Engineer: How does an antibody grip a site made largely of loops, where nonpolar side chains lie among charged ones and exposed backbone? The target is a RuvB C-terminal winged helix domain-containing protein from Thermoprotei, and the binder is an Fv, numbered sequentially along each chain.

Target: MPCRRSNPLDETGKAILKALNELNKPAGCKEIAEKAGLETRKVMGKIRSLLNNGFIERPEKGRYIITEKGRQAVA

Starting design: VH: QVQLVQSGAEVKKPGASVKVSCKAFGYTSIFAVIHWVRQAPGQGLEWVGWIYLFFGLTNYAQKFQGRVTMTRDTSISTAYMELSRLRSDDTAVYYCARAQHGTTSLPIWGQGTMVTVSS VL: DIQMTQSPSSVSASVGDRVTIACRASESIDDSLNWYQQRPGKAPQLLIYAASNLQSGVPSRFSGSGSGTDFTLTINSLQPEDFATYYCQQDKKWPYTFGGGTKLEIK

Predicted structure:
């Protein structure tokens, strides 16, 4: 099994997922960052990993929403 | 492997409503965004809106805001689109389509449902 | 809304020909441009996504290029099954919009 990149569920990843779970709507990186108390750049840097691992979904470009897998990871 | 099968053709009078269903087969536990796109006879394609099946959260094109309602029943893997106050220019084939995970391109389409609104 | 303009509206060509279809966006959409094929009486099928990426299962005679506002779909060595209408579609900004279509007729 390849372990090639950063852990999607590190501290930043979990903060993003918690923010999206509380927002319960599609949100862009700036809105996520405000809710999570993170710099927008950190959210932008993590979002791809969360998407690729199925913790979030992208119903529109630049807007993300939590999946059931993502919700379970921070439940 | 995923297939979308839509309900059959409908003939409606102006002022009525229509509800089209879109059932997914081969669907896994991954949550899907279902898009609705219509095509008037001999015309191009027009986006109606999308629904995120997990929450039932929707976004509609402004043209349809107030007349369209998208819902789902996850127990039977089915999405619905209801269009109210029908008029003759709503005559079209209505397609459901599923976005590939993490994208907004649409590789998987239902067969379409012809809705005819006749005066 | 972002307007998508296709040209030509129709084209006739022979089997084996090279066909080029143009699509122009009313503002920059970077590479957020998809191409669909629709055969008569059928649902659209995705050919190209993100301007130049070939969808799985699509023959290599199809290719896409462009970025910003000007995009091209090319079909090399046209086959009889390529008789269809072709649509470009932007997915940069909601609401997503389609071009008016290009009908390809085979002589």
């Amino acid at each position: 099994m390849p372990c090639r990149r950063s852990n999607p569920l590190d501290e930043t990843g979990k903060a993003i997922l918690k923010a999206l779970n509380e927002l319960n709507k599609p949100a862009g990186c700036k809105e996520i960052a405000e809710k999570a108390g993170l710099e927008t750049r950190k959210v932008m840097g993590k979002i791809r990993s969360l998407l690729n691992n199925g913790f979030i979904e992208r119903p529109e470009k630049g807007r993300y929403i939590i999946t059931e897998k993502g919700r379970q990871a921070v439940a | 492997q995923v297939q979308l099968v839509q309900s059959g053709a409908e003939v409606k009078k102006p002022g009525a409503s229509v509800k089209v269903s879109c059932k997914a087969f081969g669907y896994t536990s991954i949550f899907a965004v279902i898009h609705w796109v219509r095509q008037a006879p001999g015309q191009g394609l027009e986006w109606v809106g999308w629904i995120y099946l997990f929450f039932g959260l929707t976004n509609y094109a402004q043209k349809f805001q107030g007349r369209v309602t998208m819902t789902r029943d996850t127990s039977i893997s089915t999405a619905y689109m209801e269009l109210s106050r029908l008029r003759s220019d709503d005559t079209a084939v209505y397609y459901c389509a599923r976005a590939q995970h993490g994208t907004t391109s649409l590789p998987i389409w239902g067969q379409g449902t012809m809705v005819t609104v006749s005066s | 809304d972002i307007q998508m303009t296709q040209s030509p509206s129709s084209v006739s060509a022979s089997v084996g020909d090279r066909v080029t279809i143009a699509c122009r966006a009313s503002e920059s959409i970077d590479d957020s441009l998809n191409w669909y094929q629709q055969r008569p009486g059928k649902a659209p099928q995705l050919l190209i996504y993100a301007a130049s990426n070939l969808q799985s299962g699509v023959p290599s005679r199809f290719s896409g290029s462009g970025s910003g506002t000007d995009f091209t779909l090319t079909i090399n060595s046209l086959q009889p099954e390529d008789f269809a209408t072709y649509y470009c579609q932007q997915d940069k900004k909601w609401p997503y919009t389609f071009g008016g279509g290009t009908k390809l007729e085979i002589k």

Analyst: Every structure and binding outcome here is a prediction, with no experimental measurement behind it.

Engineer: Heavy-chain F55, in CDR-H2, rests against target N24, I65, I66 and R71. Claim: F55S is predicted to bind better than the starting design. Agree or disagree?

Analyst: Disagree; predicted binding is far worse, and no reliable bound arrangement emerges. Serine is probably too small and polar to cover this patch.

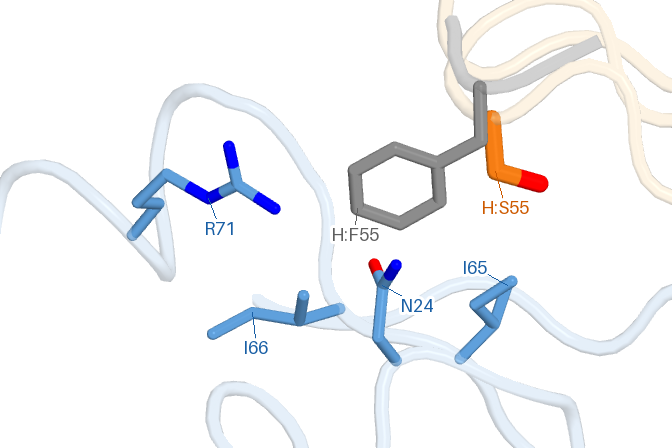
Heavy-chain F55S beside target N24, I65, I66 and R71, with the old side chain gray, the new one orange and target residues blue. Only one of the repeated predictions is pictured each time, with dashes for its possible hydrogen bonds; some don't hold up in repeat predictions, and the text doesn't count them.

Engineer: Heavy-chain T104, in CDR-H3, touches target E60. True or false: T104D is expected to bind less well than the starting design.

Analyst: True, by a large predicted margin. Its placement is uncertain, but a carboxylate beside E60 would plausibly be repelled.

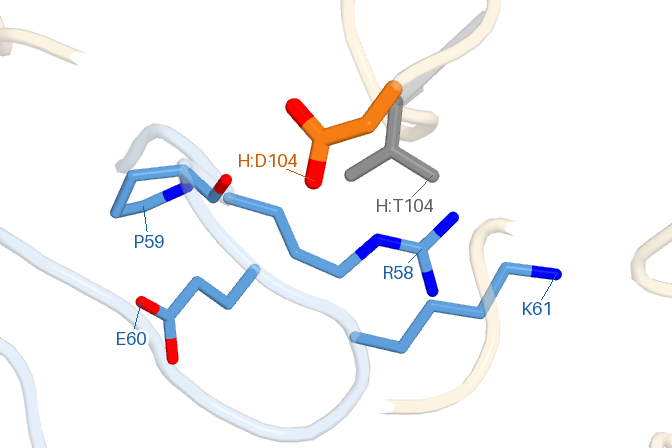
Heavy-chain T104D with target R58, P59, E60 and K61.

Engineer: Heavy-chain L57, in CDR-H2, lies against target P26. Should I expect L57V to leave binding intact, or change it?

Analyst: Expect a change for the better, making this mutant the current lead. Valine keeps P26 and adds target I65, while heavy-chain F55 loses target N24. A compact, branched side chain may fit here more neatly.

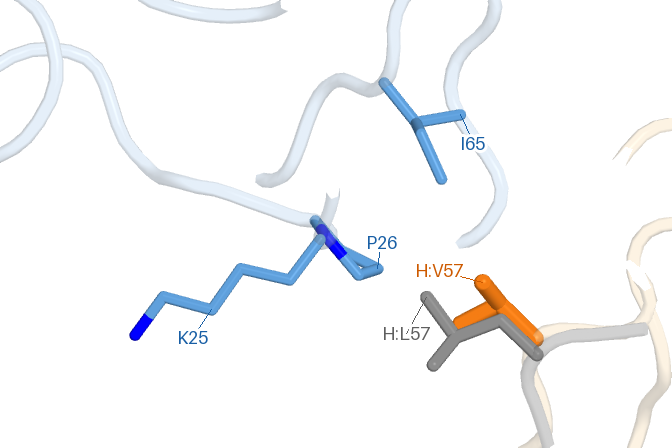
Heavy-chain L57V with target K25, P26 and I65.

Engineer: In that lead, heavy-chain F54 of CDR-H2 contacts target T67 and E68. Is F54H predicted to strengthen or weaken binding?

Analyst: Weaken it. Histidine keeps only E68. Heavy-chain F55 trades target I65 for T67, and heavy-chain Y52 loses its hydrogen bond to the target I66 backbone. The smaller, more polar ring seems to unsettle its neighbours.

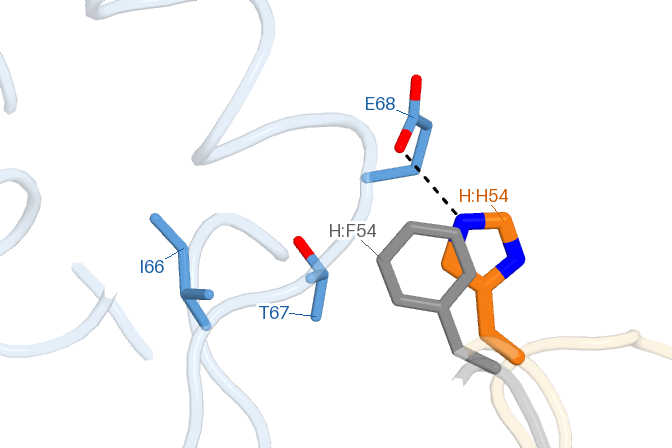
Heavy-chain F54H with target I66, T67 and E68.

Engineer: Heavy-chain F55 meets target I65, I66 and R71 in the current lead. Is F55Y expected to make a better or a worse binder?

Analyst: A worse one, as modelled. Tyrosine touches target I66, T67 and R71 and hydrogen-bonds to E68 and R71. But it leaves I65, heavy-chain F31 loses target T67, and heavy-chain Y52 loses its backbone bond. Accommodating the hydroxyl may cost more than its bonds repay.

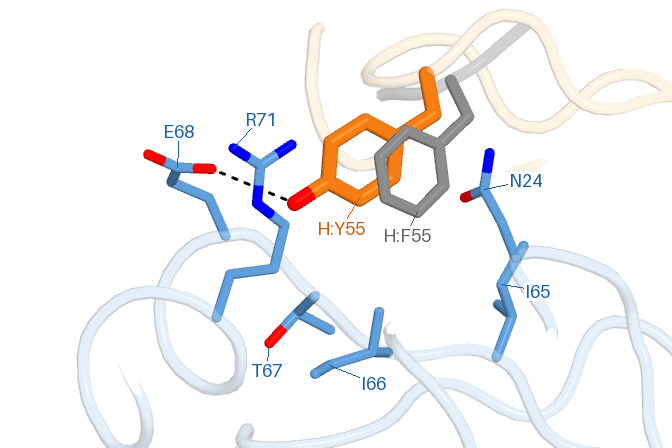
Heavy-chain F55Y with target N24, I65, I66, T67, E68 and R71.

Engineer: Heavy-chain W50, in CDR-H2, covers target P26, P59 and E60, and hydrogen-bonds to E60. Is weaker binding expected from W50M?

Analyst: Yes, much weaker binding is predicted, with no dependable bound position. Methionine probably cannot replace the broad ring against the prolines or its hydrogen-bond donor.

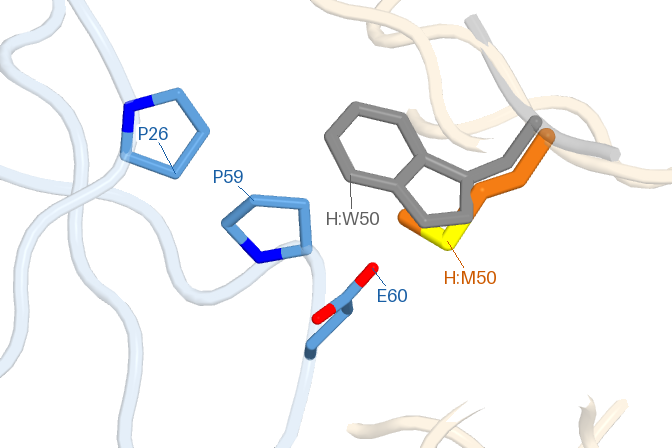
Heavy-chain W50M with target P26, P59 and E60.

Engineer: Light-chain Y96, in CDR-L3, hydrogen-bonds to the backbone of target K61. Claim: Y96D beats the current lead. Agree?

Analyst: Disagree; computed binding is far worse, and the complex is poorly defined. Aspartate likely falls short of that backbone while bringing negative charge near target E60.

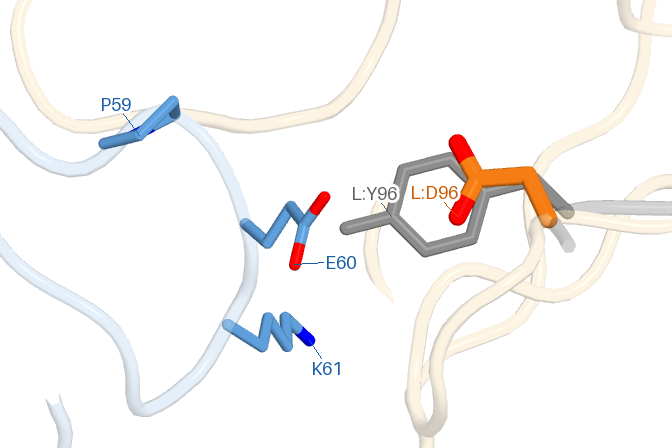
Light-chain Y96D with target P59, E60 and K61.

Engineer: Light-chain D91, also in CDR-L3, forms a salt bridge with target K61. True or false: as modelled, D91R no longer binds as well as the current lead.

Analyst: True, it is predicted to bind much less well, without a settled orientation. Reversing the charge presumably turns attraction to the lysine into repulsion.

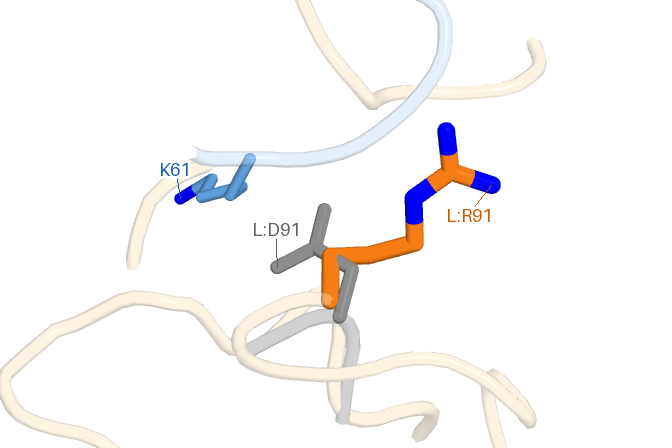
Light-chain D91R with target K61.

Engineer: Heavy-chain Y52, in CDR-H2, sits against target E57 and I65 and bonds to the I66 backbone. Should I expect Y52R to leave binding intact?

Analyst: Expect a large change for the worse. No trustworthy geometry results. Arginine could in principle pair with E57, but probably cannot reproduce the ring's packing and precisely placed hydroxyl.

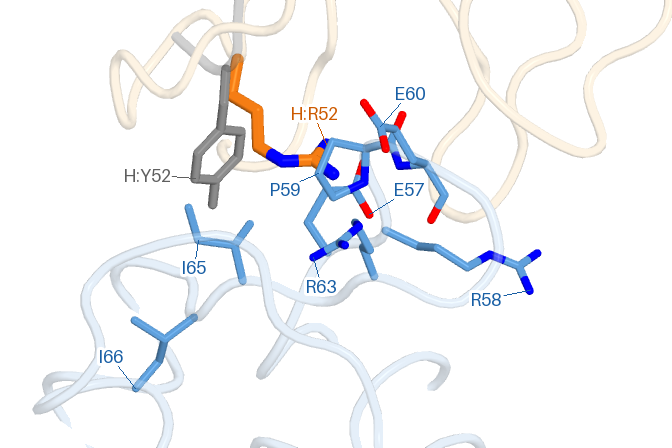
Heavy-chain Y52R with target residues including E57, I65 and I66.

Engineer: Heavy-chain F31, in CDR-H1, touches target T67. Is F31D predicted to strengthen or weaken binding?

Analyst: Strengthen it greatly, so F31D joins L57V in the current lead. Aspartate keeps T67 and hydrogen-bonds to the backbone of target E68. Heavy-chain F54 regains target R71 and heavy-chain F55 regains N24, while light-chain Y96 loses its bond. E68 begins a helical stretch, where a free backbone NH can welcome a carboxylate. That may outweigh the like charge on E68's nearby side chain.

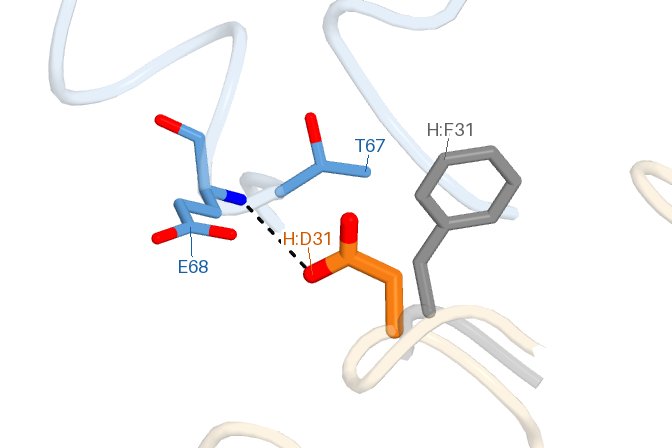
Heavy-chain F31D with target T67 and E68.

Engineer: Heavy-chain G102, in CDR-H3, hydrogen-bonds through its backbone to target E57 and R58. Could you assess whether G102R is expected to make a better or a worse binder?

Analyst: A far worse one in the prediction, with no clear binding mode. The loop's close approach probably leaves too little room for arginine.

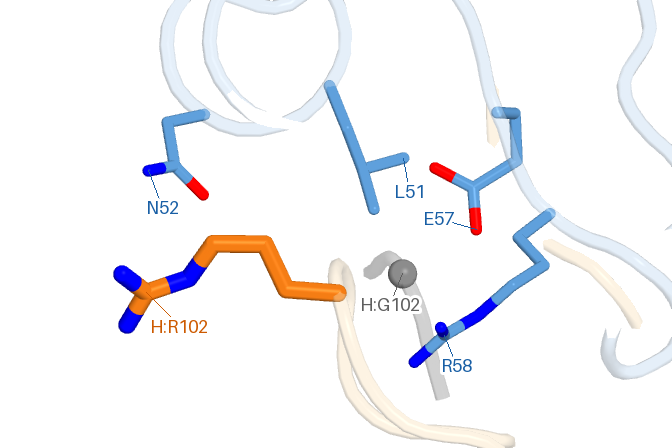
Heavy-chain G102R with target L51, N52, E57 and R58.

Engineer: Would weaker binding be expected from heavy-chain G102D, replacing that same backbone-bonded glycine?

Analyst: Yes, far weaker binding is predicted, again without a credible fit. Since both charges fare badly, crowding or backbone shape is a likelier cause than the sign of the charge.

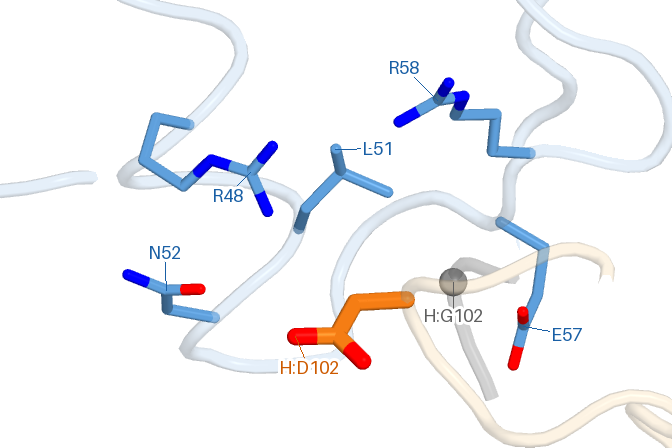
Heavy-chain G102D with target R48, L51, N52, E57 and R58.

Engineer: Neighbouring heavy-chain H101 leans on target E57 and hydrogen-bonds to both E57 and the L51 backbone. Claim: H101N is predicted to be a better binder than the current lead. Agree or disagree?

Analyst: Disagree; predicted binding drops sharply. Asparagine makes no lasting contact with the target, perhaps because it is too short to bridge those partners.

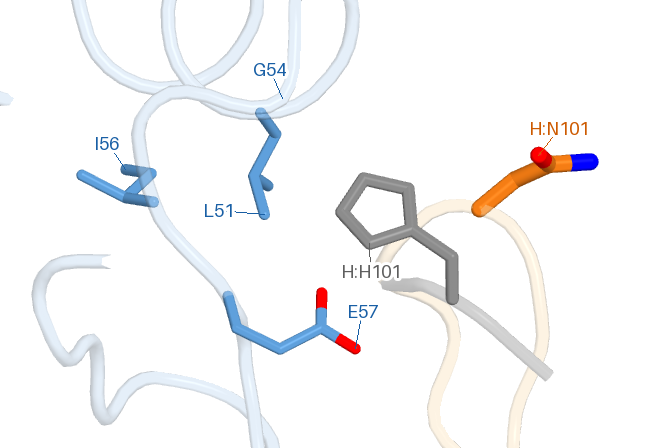
Heavy-chain H101N with target L51, G54, I56 and E57.

Engineer: Heavy-chain F55 now contacts target N24, I65, I66 and R71. True or false: F55L is expected to bind less well than the current lead.

Analyst: False; it is predicted to bind better, and the mutation is carried forward. Leucine touches only N24 and I65, so the contacts alone do not explain the gain. Taken with serine and tyrosine, it suggests a preference for moderate, wholly nonpolar bulk.

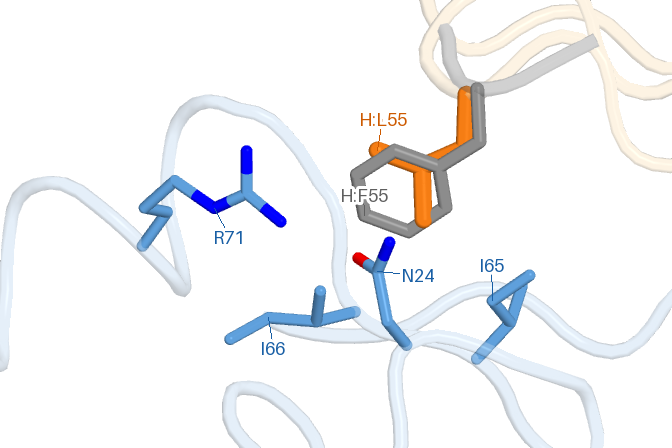
Heavy-chain F55L with target N24, I65, I66 and R71.

Engineer: In this lead, the backbone of heavy-chain G102 bonds only to target E57. Should I expect G102S to leave binding intact, or change it?

Analyst: Expect a change for the worse. Serine's backbone bonds to target E57 and R58, and both it and heavy-chain H101 gain packing against target L51. Those additions do not account for the decline; even a small side chain may strain a loop shape suited to glycine.

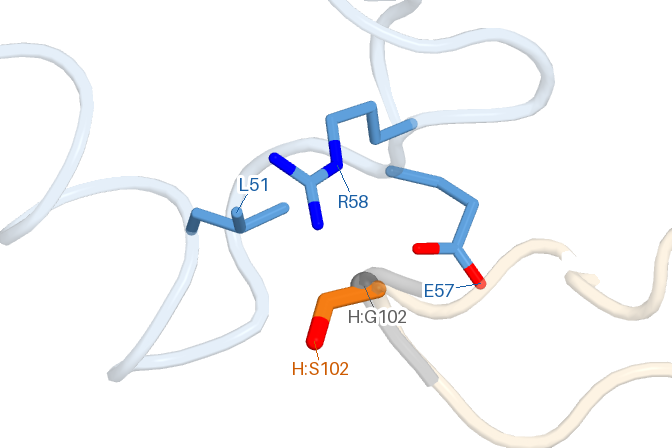
Heavy-chain G102S with target L51, E57 and R58.

Engineer: Heavy-chain V57 nestles against target P26 and I65. Is V57M predicted to strengthen or weaken binding?

Analyst: Weaken it. Methionine keeps both and reaches target N24 and K25, while heavy-chain W50 and T104 pick up target P26 and E60, respectively. However, heavy-chain L55 loses target N24 and I65, and heavy-chain F54 loses R71. The longer side chain appears to displace its neighbours.

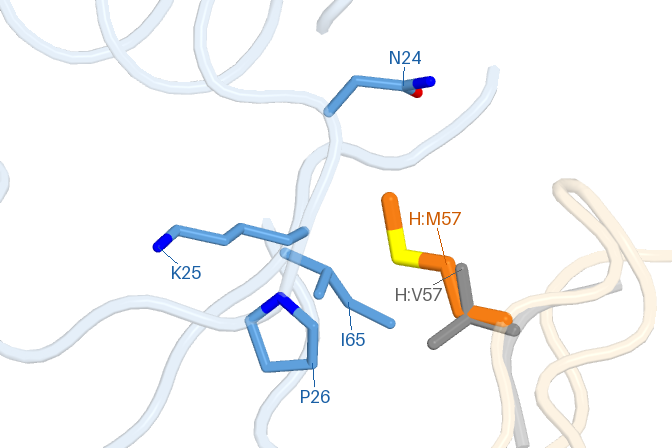
Heavy-chain V57M with target N24, K25, P26 and I65.

Engineer: Which design ranks highest overall?

Analyst: Heavy-chain F31D/F55L/L57V, with a confidently modelled interface and far better predicted binding than the start.

Its sequence: VH: QVQLVQSGAEVKKPGASVKVSCKAFGYTSIDAVIHWVRQAPGQGLEWVGWIYLFLGVTNYAQKFQGRVTMTRDTSISTAYMELSRLRSDDTAVYYCARAQHGTTSLPIWGQGTMVTVSS VL: DIQMTQSPSSVSASVGDRVTIACRASESIDDSLNWYQQRPGKAPQLLIYAASNLQSGVPSRFSGSGSGTDFTLTINSLQPEDFATYYCQQDKKWPYTFGGGTKLEIK

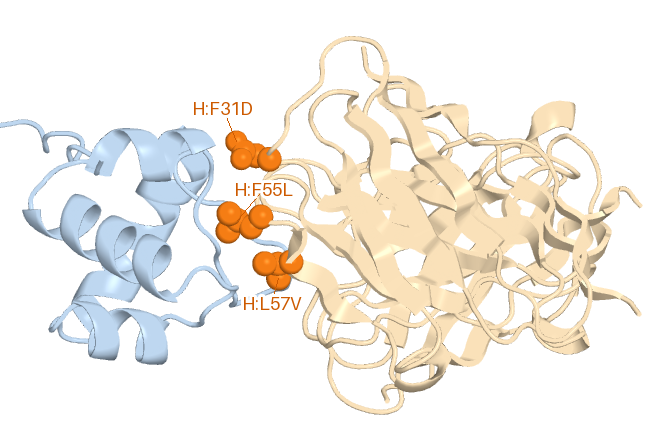
The whole complex, with the target pale blue, the binder pale orange and heavy-chain F31D/F55L/L57V as orange spheres.

Engineer: What does this target want from a binder?

Analyst: The predictions favor aromatic rings at heavy-chain W50, Y52 and F54, spanning the target from P59 and E60 across I65 to R71. Beside them, they prefer the compact aliphatic heavy-chain L55 and V57 over target N24, P26 and I65.

The favored polar anchors are heavy-chain D31 at the target E68 backbone, heavy-chain H101 bridging target L51 and E57, and light-chain D91 paired with target K61. Glycine remains the preference at heavy-chain 102.

The predictions disfavor hydroxyl-bearing residues at heavy-chain 55, longer side chains at heavy-chain 57, aspartate at heavy-chain 104 or light-chain 96, and positive charge facing target K61. Judge a new contact together with what it disturbs, because more contacts do not reliably mean stronger predicted binding.